Target, a T9SS type A sorting domain-containing protein from Flavobacterium: MSFDVQVAIALSPNPSNGELIKINSNLELDVIELYAVNGQLVQKIEQPTRVGEVYELKNLEKGFYLAKITTGAQSVIKKIIVQ

Starting antibody Fv, numbered sequentially along each chain: VH: EVQLVQSGAEVKKPGSSVKVSCKASGYIVSEYILHWVRQAPGQSLEWIGYIFARLDITDYNQKFKNRATLTVDNPTNTAYMELSSLRSEDTAFYYCVNQSVDTAYWGQGTLVTVSS VL: DIQLTQSPSTLSASVGDRVTITCRASESLPDVGKIYLTWFQQKPGKAPKLLMYAVDKLQSGVPSRFSGSGSGTEFTLTISSLQPDDFATYYCQQLYAGRLSFGQGTKVEVK

Backbone model:
Amino acid sequence: MSFDVQVAIALSPNPSNGELIKINSNLELDVIELYAVNGQLVQKIEQPTRVGEVYELKNLEKGFYLAKITTGAQSVIKKIIVQ
Amino acid sequence: EVQLVQSGAEVKKPGSSVKVSCKASGYIVSEYILHWVRQAPGQSLEWIGYIFARLDITDYNQKFKNRATLTVDNPTNTAYMELSSLRSEDTAFYYCVNQSVDTAYWGQGTLVTVSS
Amino acid sequence: DIQLTQSPSTLSASVGDRVTITCRASESLPDVGKIYLTWFQQKPGKAPKLLMYAVDKLQSGVPSRFSGSGSGTEFTLTISSLQPDDFATYYCQQLYAGRLSFGQGTKVEVK
Repeated sequence: MSFDVQVAIALSPNPSNGELIKINSNLELDVIELYAVNGQLVQKIEQPTRVGEVYELKNLEKGFYLAKITTGAQSVIKKIIVQ
Repeated sequence: EVQLVQSGAEVKKPGSSVKVSCKASGYIVSEYILHWVRQAPGQSLEWIGYIFARLDITDYNQKFKNRATLTVDNPTNTAYMELSSLRSEDTAFYYCVNQSVDTAYWGQGTLVTVSS
Repeated sequence: DIQLTQSPSTLSASVGDRVTITCRASESLPDVGKIYLTWFQQKPGKAPKLLMYAVDKLQSGVPSRFSGSGSGTEFTLTISSLQPDDFATYYCQQLYAGRLSFGQGTKVEVK
């Protein structure tokens, strides 16, 4: 990957209480996948809805997550903490 | 049943590298996080890092970040830990570990001895 | 990263004694639906064996004389009446966002 997709996608708040996590990006996101701490896929959101430059993750249960966010042929991994 | 079977003991000289294998059976090793942990004889456990091959991620203890390399070979369901620029302080048992909340599967351990 | 410090480092005890091992974390361990604080037992020449998980839950097959407690930065493992099989080294471990760390261990040895 020759440009930094990691910088173009930002999550807040992190840590979160799980009610709402905002994913700020002007990129069109194709898939968001959430994996538990052992690697098990917990949730998959295909073609997530964007309002402005914000995608929303709502009502996440407490846990540690790895989020794989896919845009076109590229993916980025973000760590999420819900406490 | 889940099993992790590691390669045999190794004797290495300072400055060389070692590559320890960990063959998984009973599950697909790339689909779960696999940790690597070492223990110098008579000493405490030390986390090296993990690999999650499904997502093509590794995460390392800062101490090992420039010397350790974790990989998975999917066709053989085998994980590898390579440690370069070996020193006498790297003499230890090396373990692969599949750990969830309530279970932990450890390989049998691989003794790596680094001596001149 | 969160550092774990165990006390004591070595403990001499007799069969029948009540044994308490303390694990202190450098930062408060978060409750993310559970607290990822795990206890392992290790005997010479063997890989560690999971003893307790999520602070206070016994692994299947572990005797009820083992118990765990704690929150925040301080956690304990208690053996209510030490048995010959319990002479071993005990490690606490924490997990935070996929990263592990271990206490330095507590060796429980024959008095």

Every structure and binding effect here is a computer prediction, not a measurement.

## Mutant 1

The light-chain V32W + R99Q variant is predicted to bind much less strongly than the starting design. V32, in CDR-L1, makes a backbone hydrogen bond with target G63 and nestles against F64, V82 and Q83, while R99 sits near the like-charged target K79. The mutant cannot be placed reliably. Tryptophan may be too bulky here, though the two mutations cannot be separated.

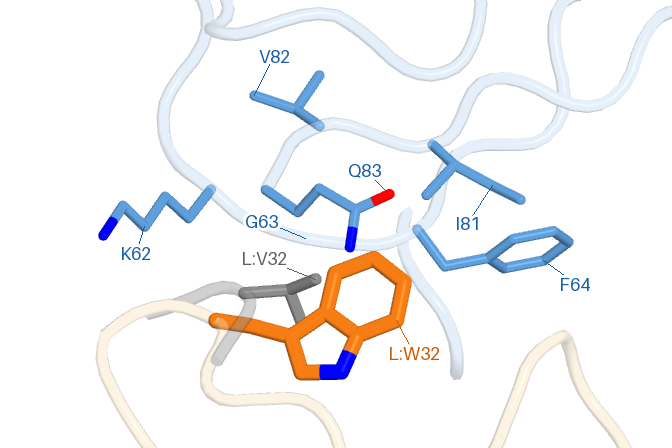
Light-chain V32W near target G63, F64, V82 and Q83, with the old side chain gray, the new one orange and the target blue. In every panel, a dashed line is a polar contact in that particular model; the text counts only contacts that most of the models share.

## Mutant 2

I'd call heavy-chain F52L + light-chain G33P a heavy loser for predicted binding. F52, in CDR-H2, lies against target Y35, G39 and L66, and G33 grazes target K62. No dependable complex emerges. Leucine offers less surface, and proline may distort CDR-L1.

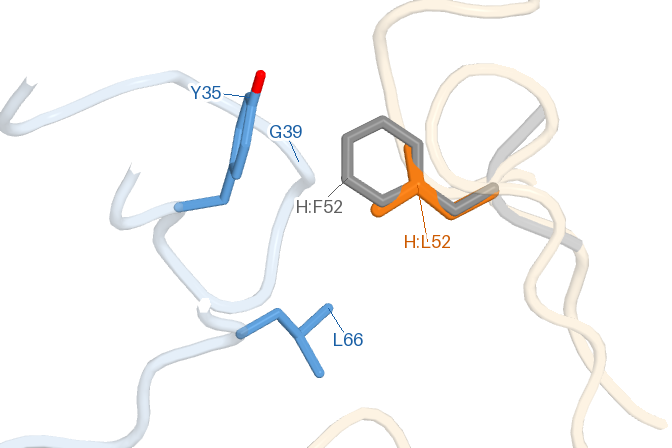
Heavy-chain F52L beside target Y35, G39 and L66.

## Mutant 3

Given heavy-chain F52L + light-chain A97G, the antibody is expected to bind worse. L52 keeps target G39 but loses Y35 and L66, and G97 loses alanine's backbone hydrogen bond to target K79. Heavy-chain Y32 gains target Q40, while L55 leaves target I77. This milder decline suggests that G33P added to the previous one.

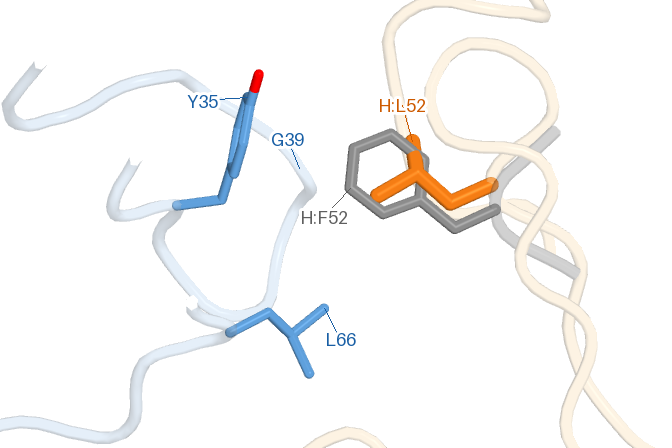
Heavy-chain F52L with target Y35, G39 and L66.

## Mutant 4

With heavy-chain S100T + light-chain Y36L, predicted affinity is far lower than the running best's. S100 only brushes target N38, whereas Y36 rests against target V37 and F64. The mutant has no trustworthy placement. Losing the ring over that hydrophobic pair is a plausible cause, but S100T may contribute.

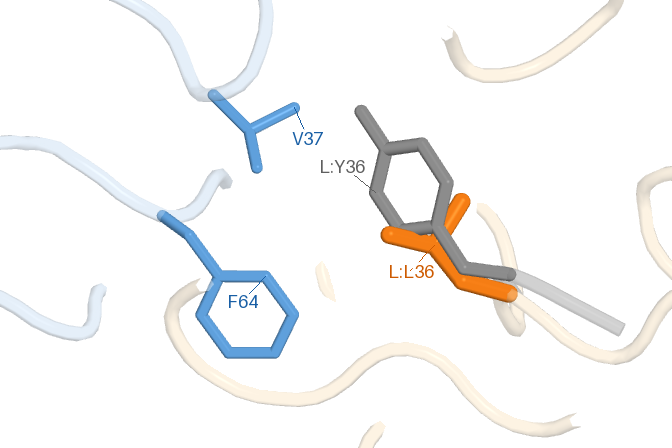
Light-chain Y36L beside target V37 and F64.

## Mutant 5

For heavy-chain F52Y + light-chain Y36D, the model expects binding to fall sharply. It finds no convincing arrangement. One mutation adds a hydroxyl near target Y35, G39 and L66, and the other puts a charge by target V37 and F64. Either could be costly to bury.

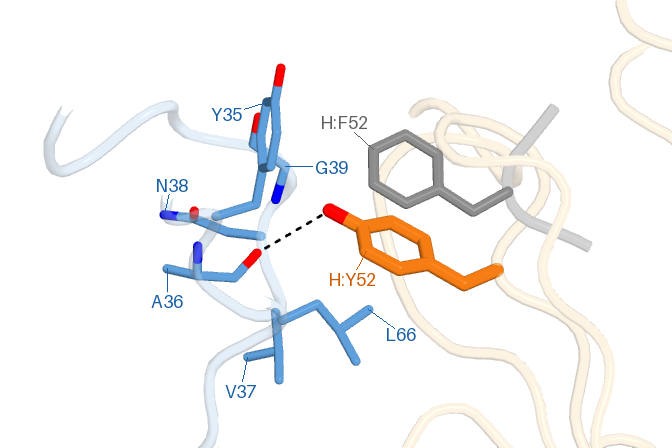
Heavy-chain F52Y near target Y35, G39 and L66.

## Mutant 6

Heavy-chain I33L + Y50N is predicted to reduce affinity. I33 contacts target N38 and shares a backbone hydrogen bond with it, but L33 meets V37 instead. N50 loses tyrosine's light touch on target L66 and K79. Light-chain Y36 and L95 also release target V37, and heavy-chain L55 releases target K68, suggesting a wider shift in fit.

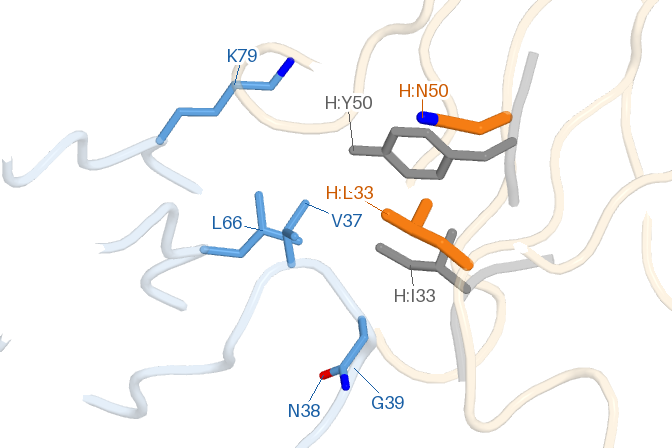
Heavy-chain I33L + Y50N with target V37, N38, L66 and K79.

## Mutant 7

The heavy-chain F52E variant is predicted to bind far less strongly. The complex becomes uncertain, and here a single mutation is responsible. The surface formed by target Y35, G39 and L66 appears to suit an aromatic ring much better than a carboxylate, which prefers water.

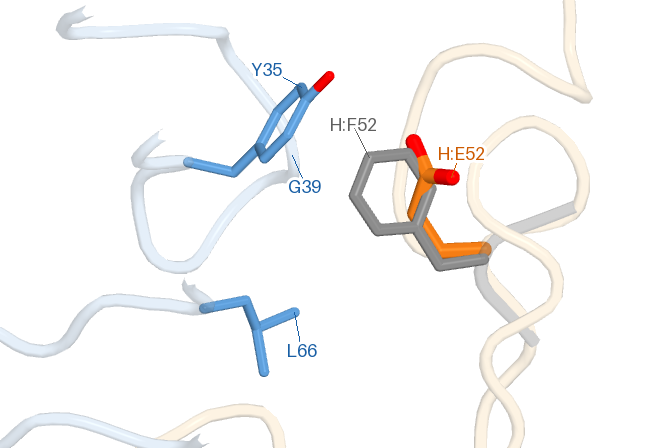
Heavy-chain F52E, laid onto the earlier design's pose, near target Y35, G39 and L66.

## Mutant 8

I'd call heavy-chain Y32K + L55I a predicted winner. K32 trades tyrosine's firm contact with target N38 for glancing ones with N38, G39 and Q40. I55 keeps leucine's target partners, Y35, K68 and I77. Heavy-chain I33 gains target V37, while F52 loses target L66. These contacts do not clearly explain the gain, and neither mutation can claim it alone. Both are carried into the running best.

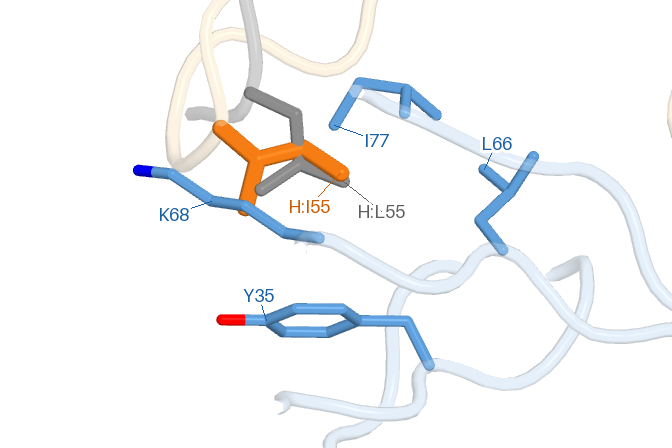
Heavy-chain L55I among target Y35, L66, K68 and I77.

## Mutant 9

If the antibody is given heavy-chain D59Y, it is predicted to bind worse. D59 forms a salt bridge with target K79, which tyrosine merely skims. Light-chain A97 also loses its hydrogen bond to that lysine, and heavy-chain I33 loses target V37, though K32 settles against target N38. The negative charge seems to help anchor this region.

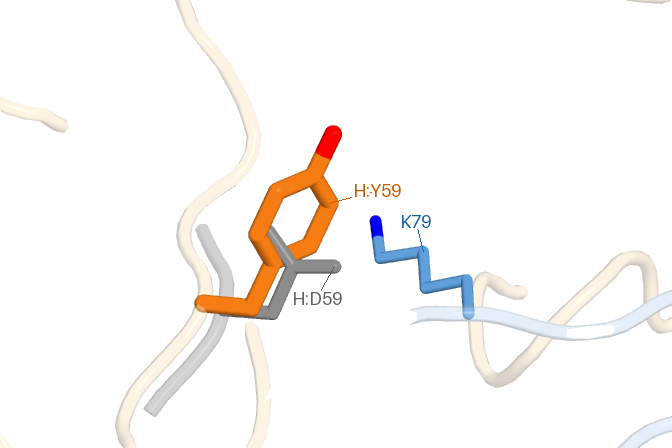
Heavy-chain D59Y beside target K79.

## Mutant 10

Against the running best, heavy-chain Y50N + light-chain Y96F has lower predicted affinity. N50 again makes no lasting contact, and F96 keeps target F64 but loses I81. Light-chain L95 leaves target F64, the A97 hydrogen bond disappears, and heavy-chain I33 shifts from target V37 to G39. Both mutants containing Y50N decline, but neither isolates it.

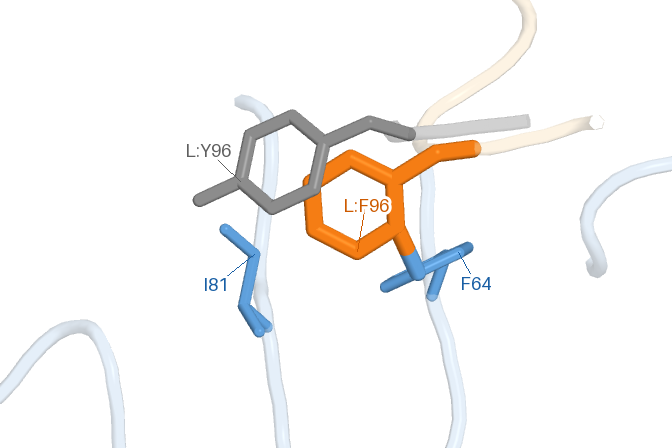
Light-chain Y96F with target F64 and I81.

## Mutant 11

For light-chain D31A, the model expects binding to drop steeply. No reliable complex forms, although D31 only grazes target K62 and Q83. Such faint contacts do not explain the effect. Aspartate might shape CDR-L1 or attract the lysine from a distance.

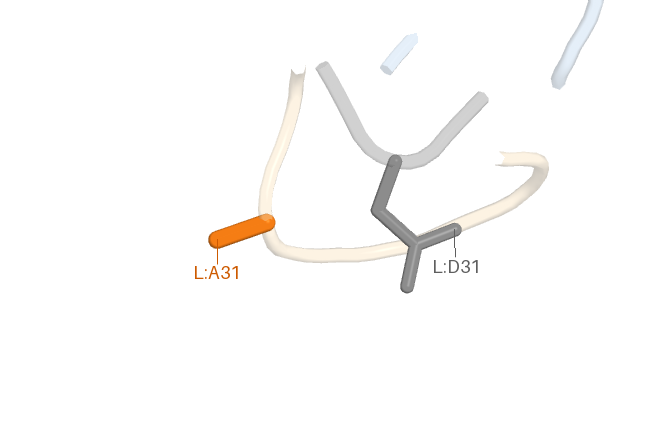
Light-chain D31A, laid onto the earlier design's pose, with no target residue close enough to draw.

## Mutant 12

Heavy-chain I57Y is predicted to enhance affinity. In the running best, isoleucine reaches only target I77, whereas tyrosine spans both L66 and I77. Covering more of this hydrophobic strand surface probably outweighs the loss of heavy-chain I33's contact with target V37. I57Y joins the running best.

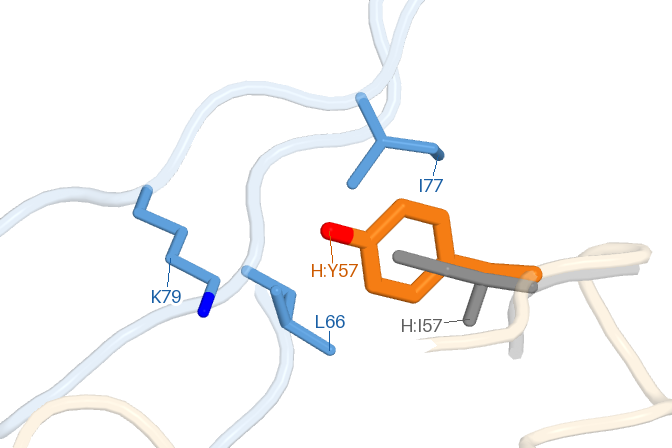
Heavy-chain I57Y near target L66, I77 and K79.

## Mutant 13

The heavy-chain Y57R + light-chain A97L variant is expected to bind less strongly. R57 keeps target I77, loses L66 and brings positive charge near K79, although light-chain R99 no longer sits close to that lysine. L97 contacts target F64, K79 and I81 but gives up the backbone hydrogen bond. The extra packing apparently cannot offset these losses.

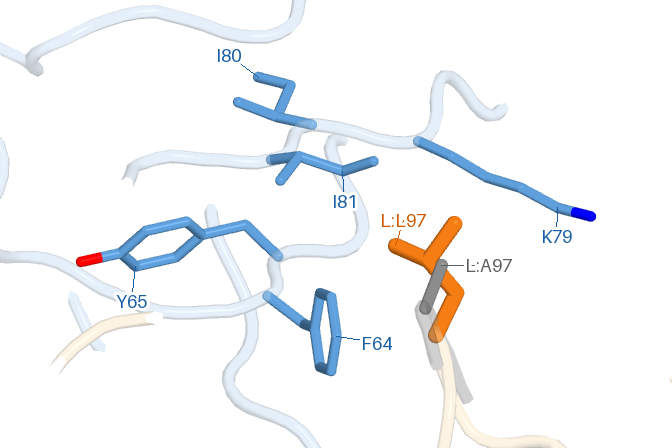
Light-chain A97L near target F64, K79 and I81.

## Mutant 14

I'd call light-chain V32I + L95S a loser for predicted binding. I32 still touches target G63 and Q83, but loses F64 and the hydrogen bond to G63. Small, polar S95 abandons target V37 and F64. Light-chain Y36 loses both too, and Y96 loses F64, while heavy-chain I33 regains target V37. The hydrophobic cluster around F64 seems to come apart.

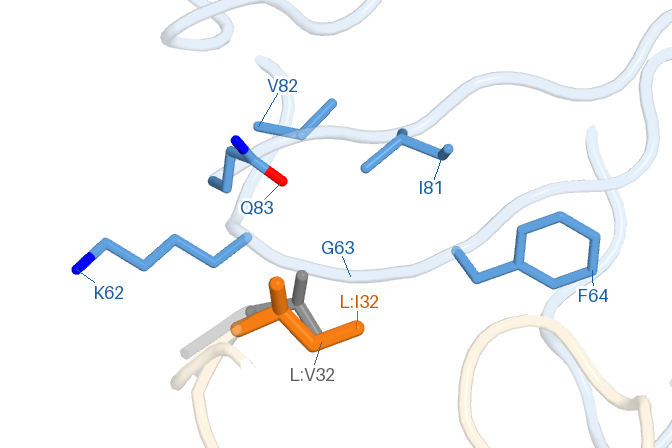
Light-chain V32I near target G63, F64 and Q83.

## Mutant 15

Given heavy-chain E31L + light-chain G98F, the antibody is expected to bind far better. G98, in CDR-L3, has no stable target contact, but phenylalanine reaches target A36, V37, F64, Y65 and L66, and neighbouring A97 gains target I81. L31 only brushes target N38 and G39, much as glutamate brushed G39. The contacts point to the ring filling unused hydrophobic space, though G98F is not tested alone. Both mutations enter the running best.

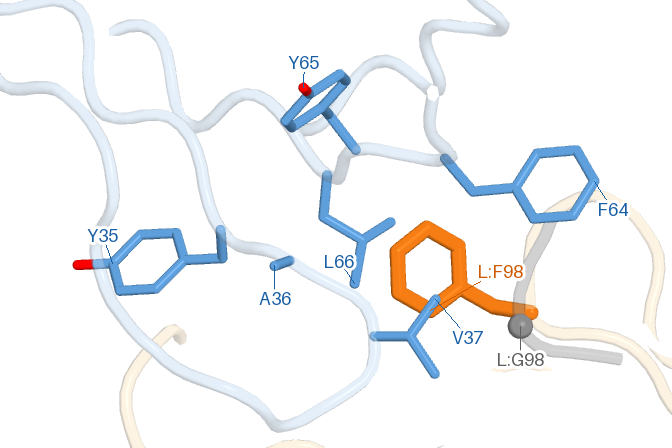
Light-chain G98F with target A36, V37, F64, Y65 and L66.

## Mutant 16

With heavy-chain Y50M, predicted affinity is similar to the running best's. Methionine keeps a faint contact with target L66 and drops the one with K79. The ring therefore seems dispensable in this background. The running best keeps Y50.

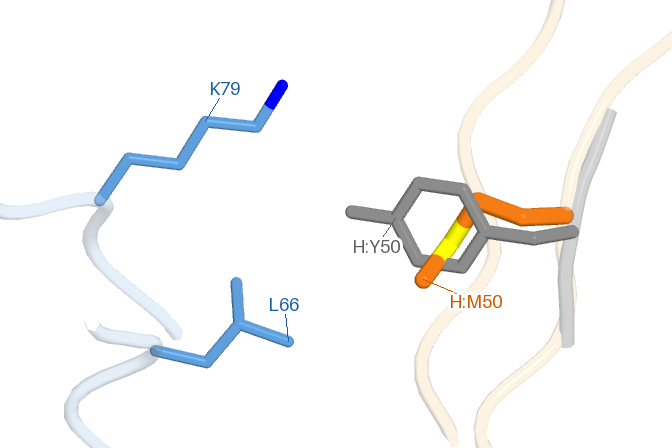
Heavy-chain Y50M near target L66 and K79.

## What the predictions favor

The best design carries heavy-chain E31L + Y32K + L55I + I57Y and light-chain G98F. It is predicted, with a confident interface, to bind far better than the start.

Final sequence: VH: EVQLVQSGAEVKKPGSSVKVSCKASGYIVSLKILHWVRQAPGQSLEWIGYIFARIDYTDYNQKFKNRATLTVDNPTNTAYMELSSLRSEDTAFYYCVNQSVDTAYWGQGTLVTVSS VL: DIQLTQSPSTLSASVGDRVTITCRASESLPDVGKIYLTWFQQKPGKAPKLLMYAVDKLQSGVPSRFSGSGSGTEFTLTISSLQPDDFATYYCQQLYAFRLSFGQGTKVEVK

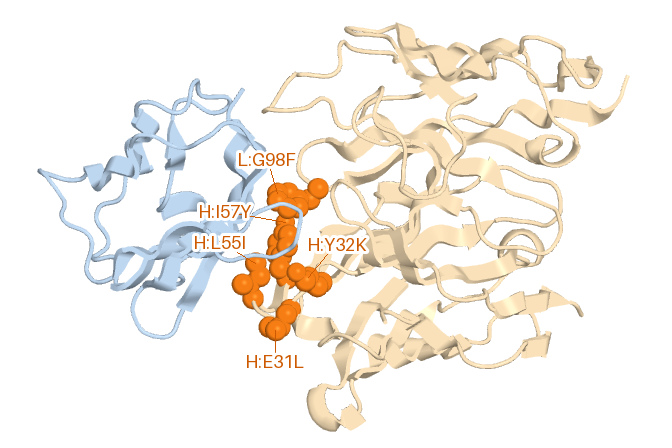
The final complex, with the target pale blue, the antibody pale orange and the mutated side chains as orange spheres.

The predictions favor broad coverage of the target's hydrophobic surface. Around target V37 and F64, that means large aromatic or aliphatic side chains at light-chain Y36, L95, Y96 and F98. Across target Y35, G39, L66 and I77, it means rings at heavy-chain F52 and Y57, with aliphatic I55 alongside.

Polar contacts frame this surface. Heavy-chain D59 supplies a negative charge for target K79, and heavy-chain K32 hydrogen-bonds to the backbone of target N38 in the final model. Compact light-chain V32 and A97 make backbone hydrogen bonds to target G63 and K79.

The clearest things to avoid are an acid at heavy-chain 52 and the loss of heavy-chain D59 or light-chain D31. Paired mutations also argue, less firmly, against shrinking light-chain 36 or 95, enlarging light-chain 32, and placing arginine at heavy-chain 57 near target K79.